# Designing a minibinder for a DUF5619 protein

The target is a DUF5619 domain-containing protein from Thermodesulfobacteriota.

Target sequence: MIDSRPVKRDMLPGPVDIAIDGSALTFDRAKRMADGKARELAASPMLLAWFDKKEWKHSPAIVCGCGNDVPSWVTYAQSRGARISVLVNDGEYVFLYKEG

Starting binder: SKARLERLIKNAKDKASKKEALKAINSYLSEAAPKLAMSGKLSKSEARDIVRLIKVALMLGGDKDDAQTYLDQLFGYPAQ

Modelled complex:
């Protein structure tokens, strides 16, 4: 299931931005760098949800019928205690973490 | 590595070694679950192995919410 609702920065808990050279940008590299940023902000962050804009893919892969503008993967992460959102290259990737 | 993880699990006898094994399981799952979810391919044997590791983590005193998070990443969030 793919949620087509676009994410906005004001929907995200504790948003922070990082930039990675676009010529080397992959999911694995974006996640590694986002994990590093999250570890600067919390002692034991745990990844709850993510979004890949280029592939339009997210985790978890379920769309809830919530009747609002907030994508299901954001709502999910908030319900699980998300406090940190790392936006990579203006949201080409977004990673949501709880602090641990 | 997976081989190191299995050794830690096998040798988890006292409280300290169980805590070490639990940390190793969580570290492995934190790396593996997002990658498997991104690939969109999860074989039957991979699914069984992940579920086994989650069960071992719970037996070692792991957090139920963390276990559910790994399951949600790999098998989808149930509609509620």
């Amino acid at each position: 299931m793919i949620d087509s609702r676009p994410v906005k920065r004001d929907m995200l808990p504790g948003p922070v931005d990082i930039a990675i050279d676009g010529s080397a940008l992959t999911f694995d590299r974006a996640k590694r760098m986002a994990d590093g940023k999250a570890r600067e902000l919390a002692a034991s962050p745990m990844l709850l949800a993510w979004f890949d804009k280029k592939e339009w893919k997210h985790s978890p892969a379920i769309v809830c019928g919530c009747g609002n503008d907030v994508p299901s993967w954001v709502t999910y992460a908030q319900s699980r205690g998300a406090r940190i959102s790392v936006l990579v290259n203006d949201g080409e990737y977004v990673f949501l973490y709880k602090e641990g | 590595s997976k081989a190191r993880l299995e050794r830690l699990i096998k040798n988890a006898k006292d409280k300290a070694s169980k805590k070490e094994a639990l940390k190793a399981i969580n570290s492995y799952l934190s790396e593996a679950a997002p990658k498997l979810a991104m690939s969109g391919k999860l074989s039957k044997s991979e699914a069984r192995d992940i579920v086994r590791l989650i069960k071992v983590a719970l037996m070692l005193g792991g957090d139920k919410d963390d276990a559910q998070t790994y399951l949600d990443q790999l098998f989808g969030y149930p509609a509620q």

All structures and outcomes here are computed predictions, not laboratory measurements.

## Step 1

What happens when the starting binder receives the swaps T69D, Q73N and G76N?

The predicted effect is strongly negative. No reliable pose emerges, so the starting binder remains the best design so far. In helix 4, its T69 rests against target M46 and L48, while Q73 hydrogen-bonds to the target's L47 backbone; loop residue G76 only grazes target I62. A charge beside those hydrophobic side chains may be costly, and asparagine may fall short of the backbone.

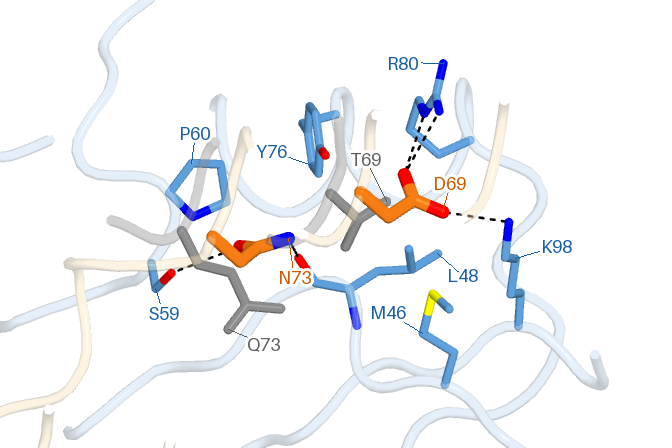
T69D and Q73N near target M46, L48 and R80, with old side chains gray, new ones orange and target residues blue. Only one of the repeated predictions is pictured each time, with dashes for its possible hydrogen bonds; the text counts only contacts that most of the models share.

## Step 2

How does the binder respond to E31P with D72S?

The pair is predicted to impair binding severely, leaves the pose uncertain and is dropped. Binder E31 and D72 form salt bridges with target K31 and R80, respectively. Both charges disappear, and proline may also distort helix 2.

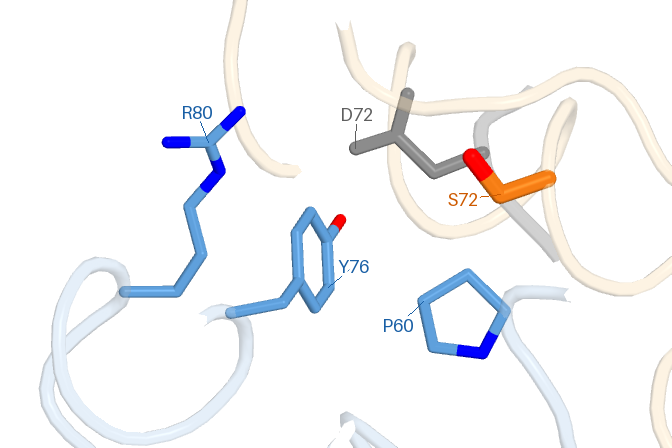
D72S beside target P60, Y76 and R80.

## Step 3

What follows from Y70T and G76A?

They are computed to be unfavorable and are set aside, with no dependable pose. Binder Y70 lies against target M46, which the shorter threonine may not reach. Alanine could also restrict the binder's loop.

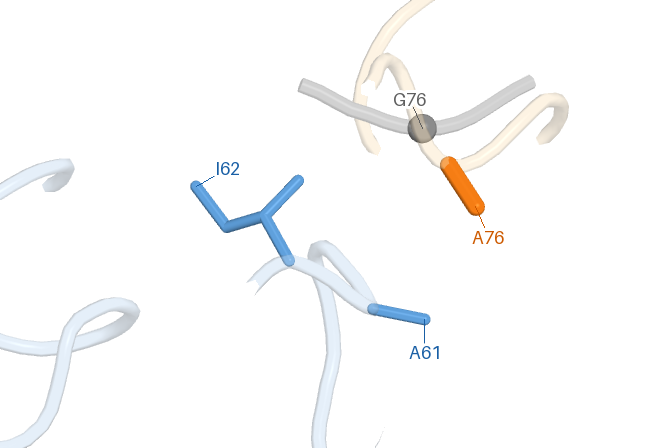
G76A near target A61 and I62.

## Step 4

What do S30L and M38V do in helix 2?

Their predicted effect is strongly negative, the pose is unresolved, and neither stays. Binder S30 only brushes target K31, but M38 nestles against target F27, W50 and K57. Valine is shorter and less suited to helices, so it may fill that site poorly.

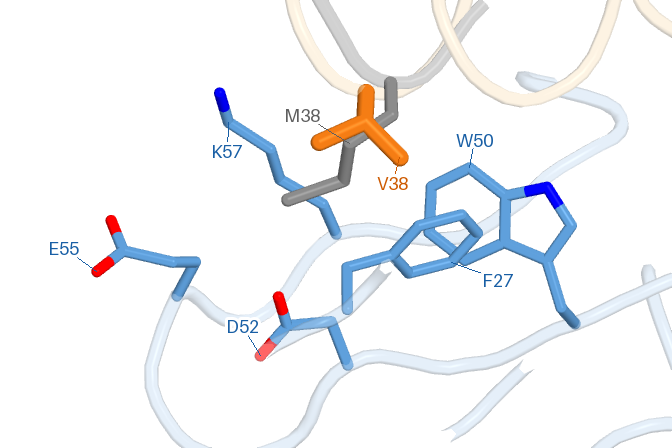
M38V among target F27, W50 and K57.

## Step 5

How do M38R and D66N fare?

They are predicted to improve binding and join the best design so far. Binder R38 keeps methionine's contact with target F27 and W50 and its backbone hydrogen bond to K57, while adding a salt bridge to D52. Arginine's long stem and charged tip plausibly suit aromatic rings bordered by acid. Binder N66 still touches target M46, and its salt bridge to K98 becomes a hydrogen bond. The gain comes even though binder D65 and T69 lose hydrogen bonds to target R80.

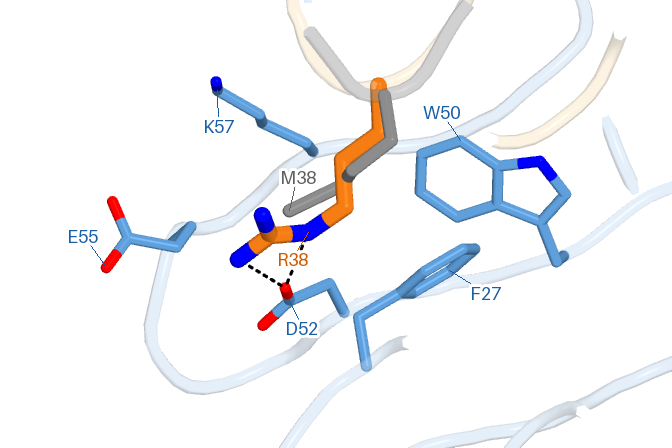
M38R near target F27, W50, D52 and K57.

## Step 6

What is the effect of P34M with K35R?

The combination is computed to be highly unfavorable and is discarded, with no reliable pose. Binder P34 fits against target F27, K31 and L47, where methionine may be too long. Binder K35 hardly meets target D28, leaving its role unclear.

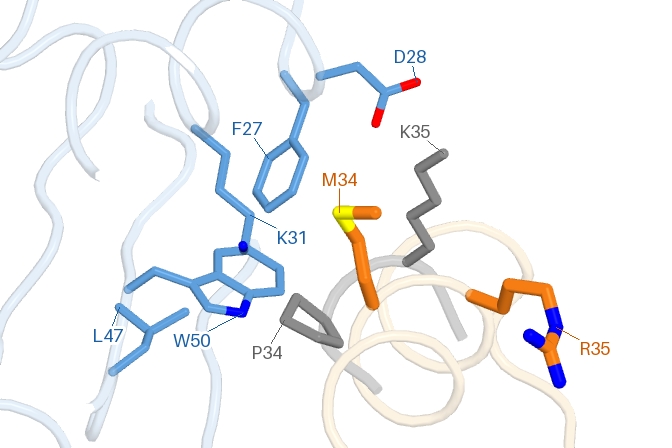
P34M and K35R near target F27, D28, K31 and L47.

## Step 7

What comes of L36I and T69I?

The predicted effect is positive, and both carry forward. Binder position 36 has no lasting target contact before or after. I69 keeps threonine's contacts with target M46 and L48 and also reaches K98. Replacing a hydroxyl with hydrocarbon plausibly suits this greasy patch on the target's strands. Elsewhere, target R80 gains contact with binder Y77 but loses its salt bridge to D72.

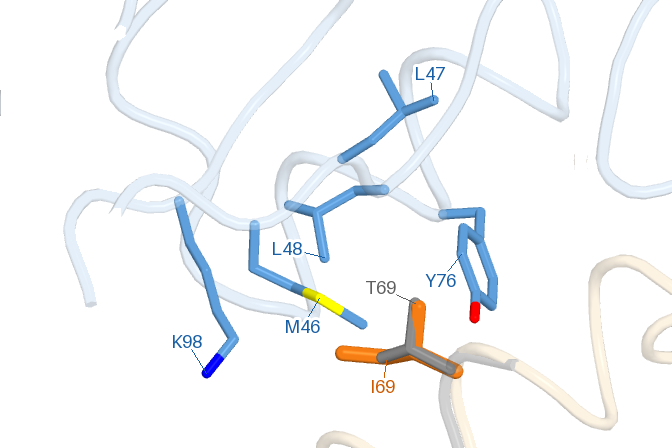
T69I beside target M46, L48 and K98.

## Step 8

What if N66D and I69T restore two starting residues?

This is predicted to impair binding, so the binder keeps N66 and I69. Binder D66 regains its salt bridge to target K98, and T69, D65 and D72 recover their polar links to target R80. However, position 69 loses contact with target K98, and binder R38 sits near the like-charged target K57. Hydrophobic fit may matter more here than extra polar bonds.

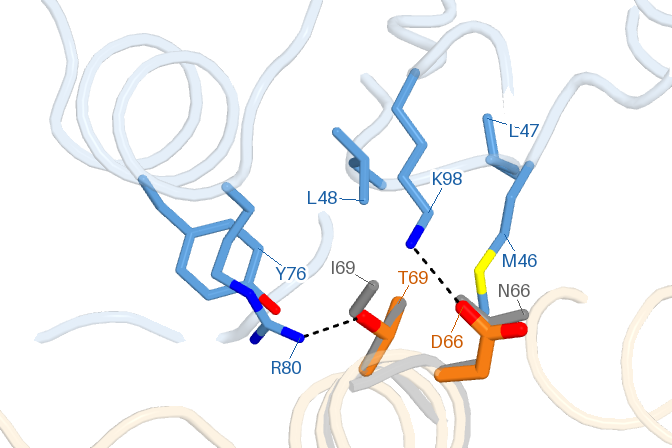
I69T and N66D near target M46, L48, R80 and K98.

## Step 9

How do A37F and I69L compare with the best design so far?

Their predicted effect is strongly negative; the pose becomes uncertain and both are rejected. Binder A37 skims target W50 and S59, where a phenyl ring may not fit. Leucine branches differently from isoleucine and could also sit poorly on target M46 and L48.

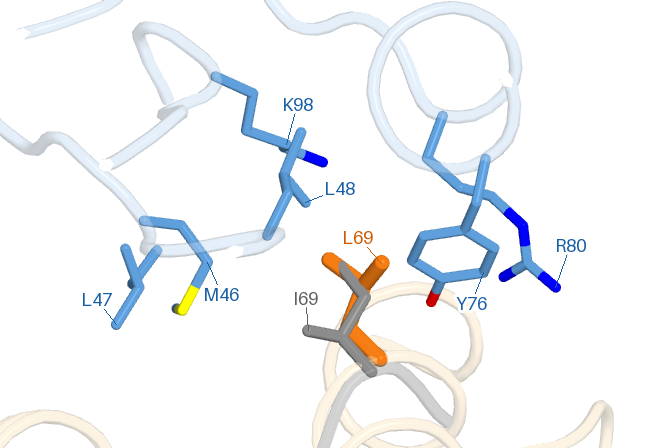
I69L near target M46, L48 and K98.

## Step 10

What changes with R38N and N66I?

The predicted effect is about neutral, and neither is adopted. Binder N38 loses the salt bridge to target D52 but retains F27, W50 and the backbone bond to K57. Binder I66 touches target M46 without hydrogen-bonding to K98. Both lost bonds seem dispensable, unless the swaps offset each other.

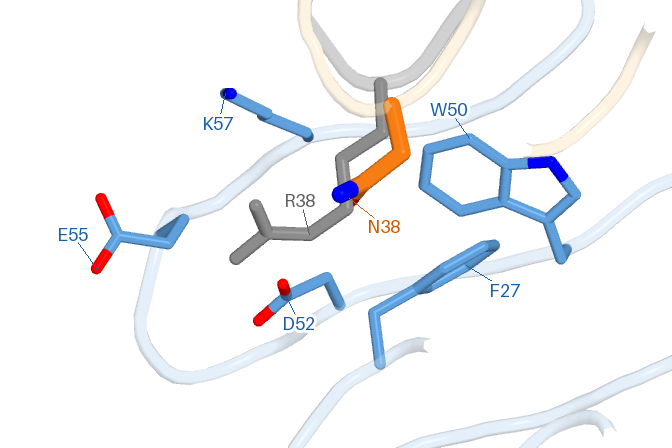
R38N near target F27, W50, D52 and K57.

## Step 11

What do P34V, Y70H and P78G do together?

They are computed to be favorable and enter the best design so far. Binder V34 keeps target F27 and K31 but leaves L47, H70 takes over tyrosine's contact with target M46, and G78 gives up a faint touch on target I62.

The pose also shifts. Binder A37 settles against target W50, I69 reaches target R80, and R38 switches its salt bridge from target D52 to D28. Binder Q73 leaves the target's L47 backbone and now hydrogen-bonds to S59 and Y76. The benefit may come from this reseating, and no single swap can claim it.

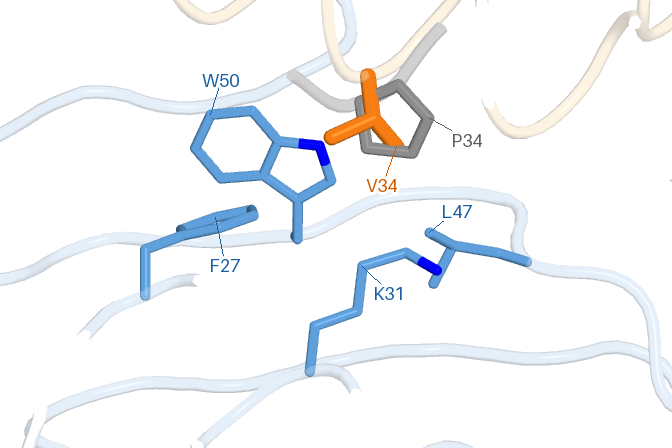
P34V near target F27, K31, L47 and W50.

## Step 12

Where do V34A, I69T and D72K lead?

They are predicted to impair binding greatly and are abandoned, with no trustworthy pose. The first two reduce the binder's hydrophobic surface facing target F27, M46 and L48. Binder D72, which in the shifted pose pairs with target R80, becomes a positive residue likely to repel it.

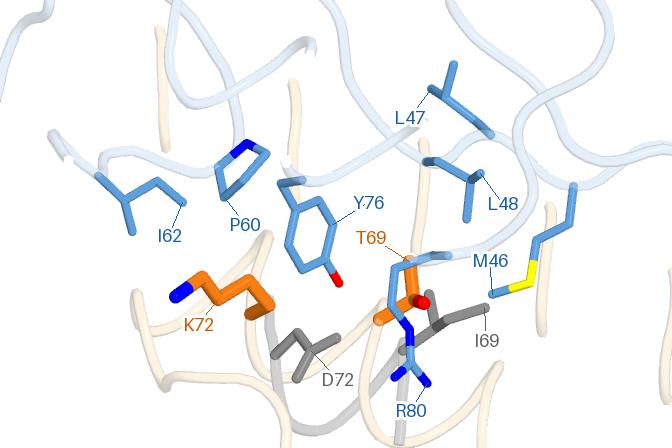
I69T and D72K near target M46, L48, Y76 and R80.

## Step 13

What about E6L in helix 1 and V51I in helix 3?

The predicted effect is negative, so neither is retained. Neither position holds a stable target contact before or after. Yet binder Q73 trades target S59 and Y76 for the L47 backbone, and binder Y77 leaves target A61. The contacts do not explain how these swaps cause that.

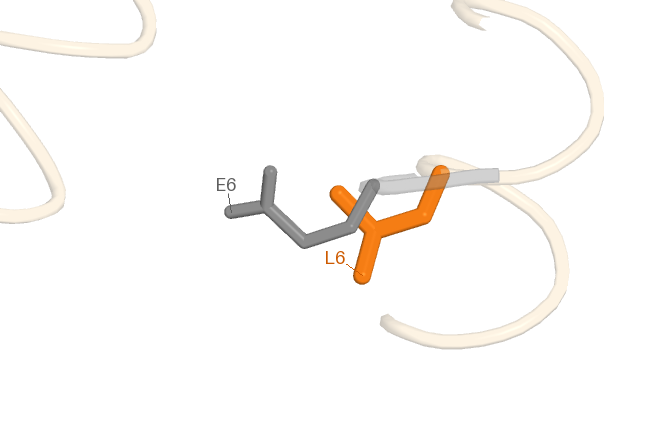
E6L, with no target residue close enough to draw.

## Step 14

How does V34L fare alongside Y77M?

The pair is computed to be very unfavorable and is dropped. Binder L34 adds target W50 to valine's contacts, but M77 loses tyrosine's hold on target A61, and binder Q73 loses its bond to target Y76. The missing ring may be responsible, or leucine may crowd its site.

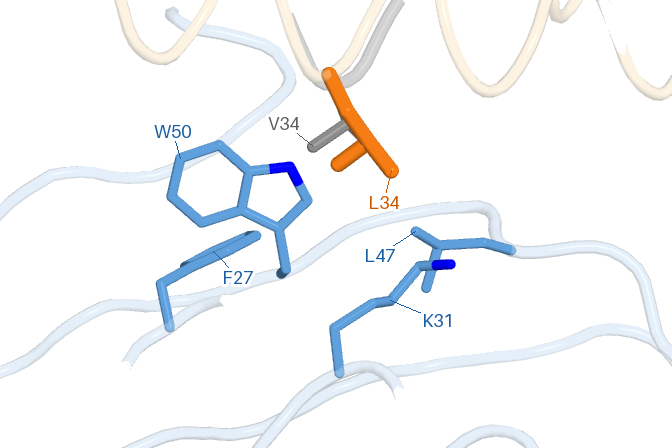
V34L near target F27, K31 and W50.

## Step 15

What results from the longer side chains of N66Q and D72E?

Predicted binding is essentially unchanged, and the best design so far stands. Binder E72 preserves the hydrogen bond to target Y76 and the salt bridge to R80, suggesting either acid serves. Binder Q66 keeps target M46 but loses K98. Binder Q73 again moves from target S59 and Y76 to the L47 backbone, so that switch need not be costly.

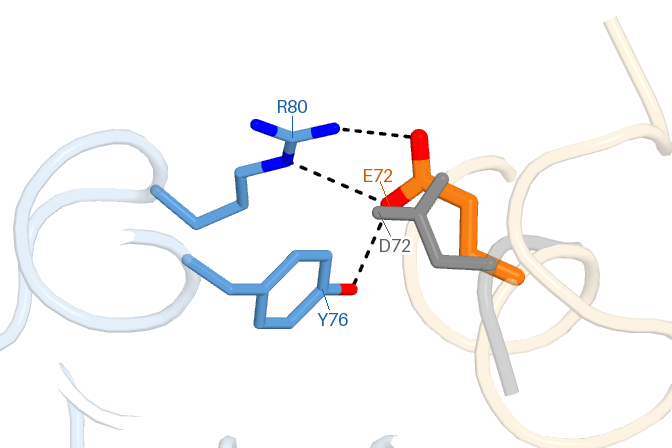
D72E beside target Y76 and R80.

## Step 16

What happens with A37K and I69M?

They are predicted to impair binding sharply, give no dependable pose and are discarded. Lysine puts a long, charged binder side chain where alanine meets target W50. Flexible methionine may also match target M46 and L48 less well than isoleucine.

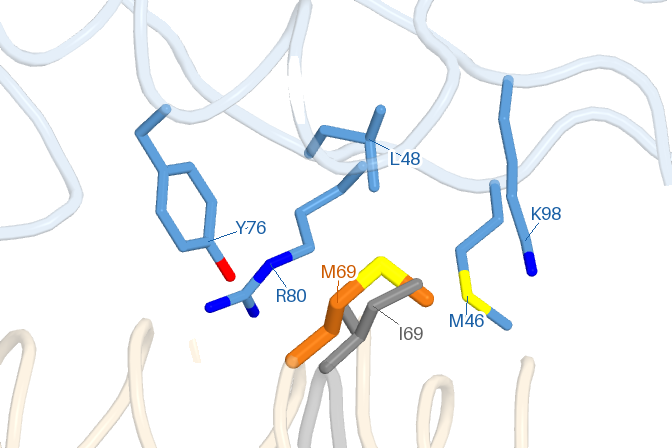
I69M near target M46, L48, R80 and K98.

## Step 17

How do A37G, D72N and Y77M act together?

The predicted effect is strongly negative, and the set is rejected. Binder G37 only grazes target W50. N72 keeps its hydrogen bond to target Y76 but loses the R80 salt bridge, which binder D65 picks up. M77 leaves target A61, and binder Q73 returns to the target's L47 backbone. The lost acid and ring are both plausible causes.

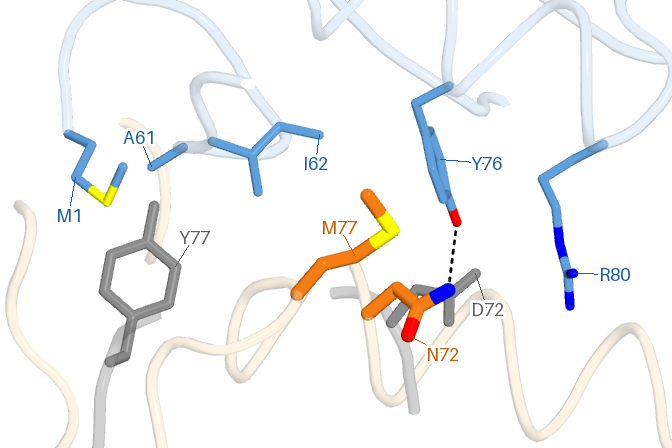
D72N and Y77M near target A61, I62, Y76 and R80.

## Step 18

What do Q68A and I69Y bring?

They are computed to be highly unfavorable, leave the pose unresolved and are not kept. Binder Q68 has only a glancing contact with target R80, whereas I69 sits among target M46, L48, R80 and K98. Tyrosine's bulk there is the likelier problem.

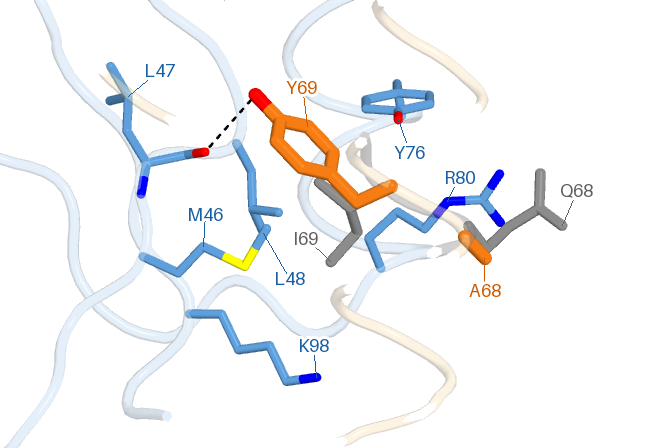
I69Y and Q68A near target M46, L48, R80 and K98.

## Step 19

What is the outcome of A37G with F75I?

The pair is predicted to improve binding, and both swaps are kept. Binder G37 merely brushes target W50 and K57, while loop residue I75 loses phenylalanine's slight touch on target I62. These contacts do not explain the gain, but it suggests that A37G was not the main problem in step 17.

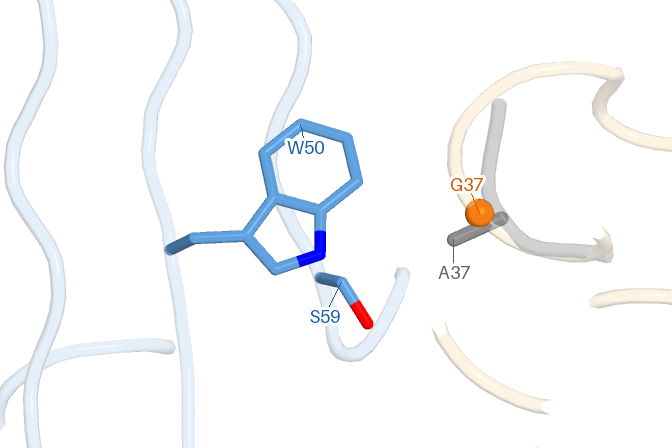
A37G near target W50 and S59.

## The resulting design

The best design overall carries L36I, A37G, M38R, P34V, D66N, T69I, Y70H, F75I and P78G. It is predicted to bind far better than the starting binder, with a confidently modelled interface.

Final binder: SKARLERLIKNAKDKASKKEALKAINSYLSEAAVKIGRSGKLSKSEARDIVRLIKVALMLGGDKDNAQIHLDQLIGYGAQ

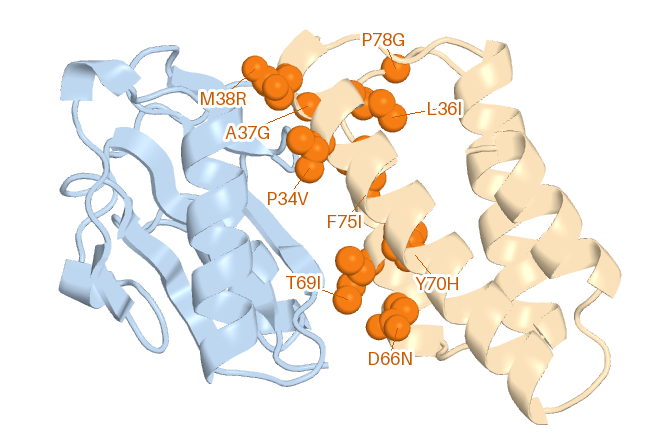
The final complex, with the target pale blue, the binder pale orange and side chains that differ from the start as orange spheres.

## What this target wants

Because swaps came in groups, preferences at single positions are inferences. On binder helix 2, the predictions favor a compact valine at 34 against target F27 and K31, little or no side chain at 37, and arginine at 38 across target F27 and W50, though asparagine appears tolerated. Binder E31 supplies an acid for target K31.

On helix 4, they favor isoleucine at 69 against target M46 and L48, flanked by a neutral residue at 66 and a ring at 70. An acid at 72 suits target Y76 and R80, glutamine at 73 offers hydrogen bonds to target S59 and Y76, and tyrosine at loop position 77 covers target A61.

The predictions argue against bulk at binder positions 34 and 37, replacing I69 even with another hydrophobic residue, removing the acid at 72, and giving up the ring at 77.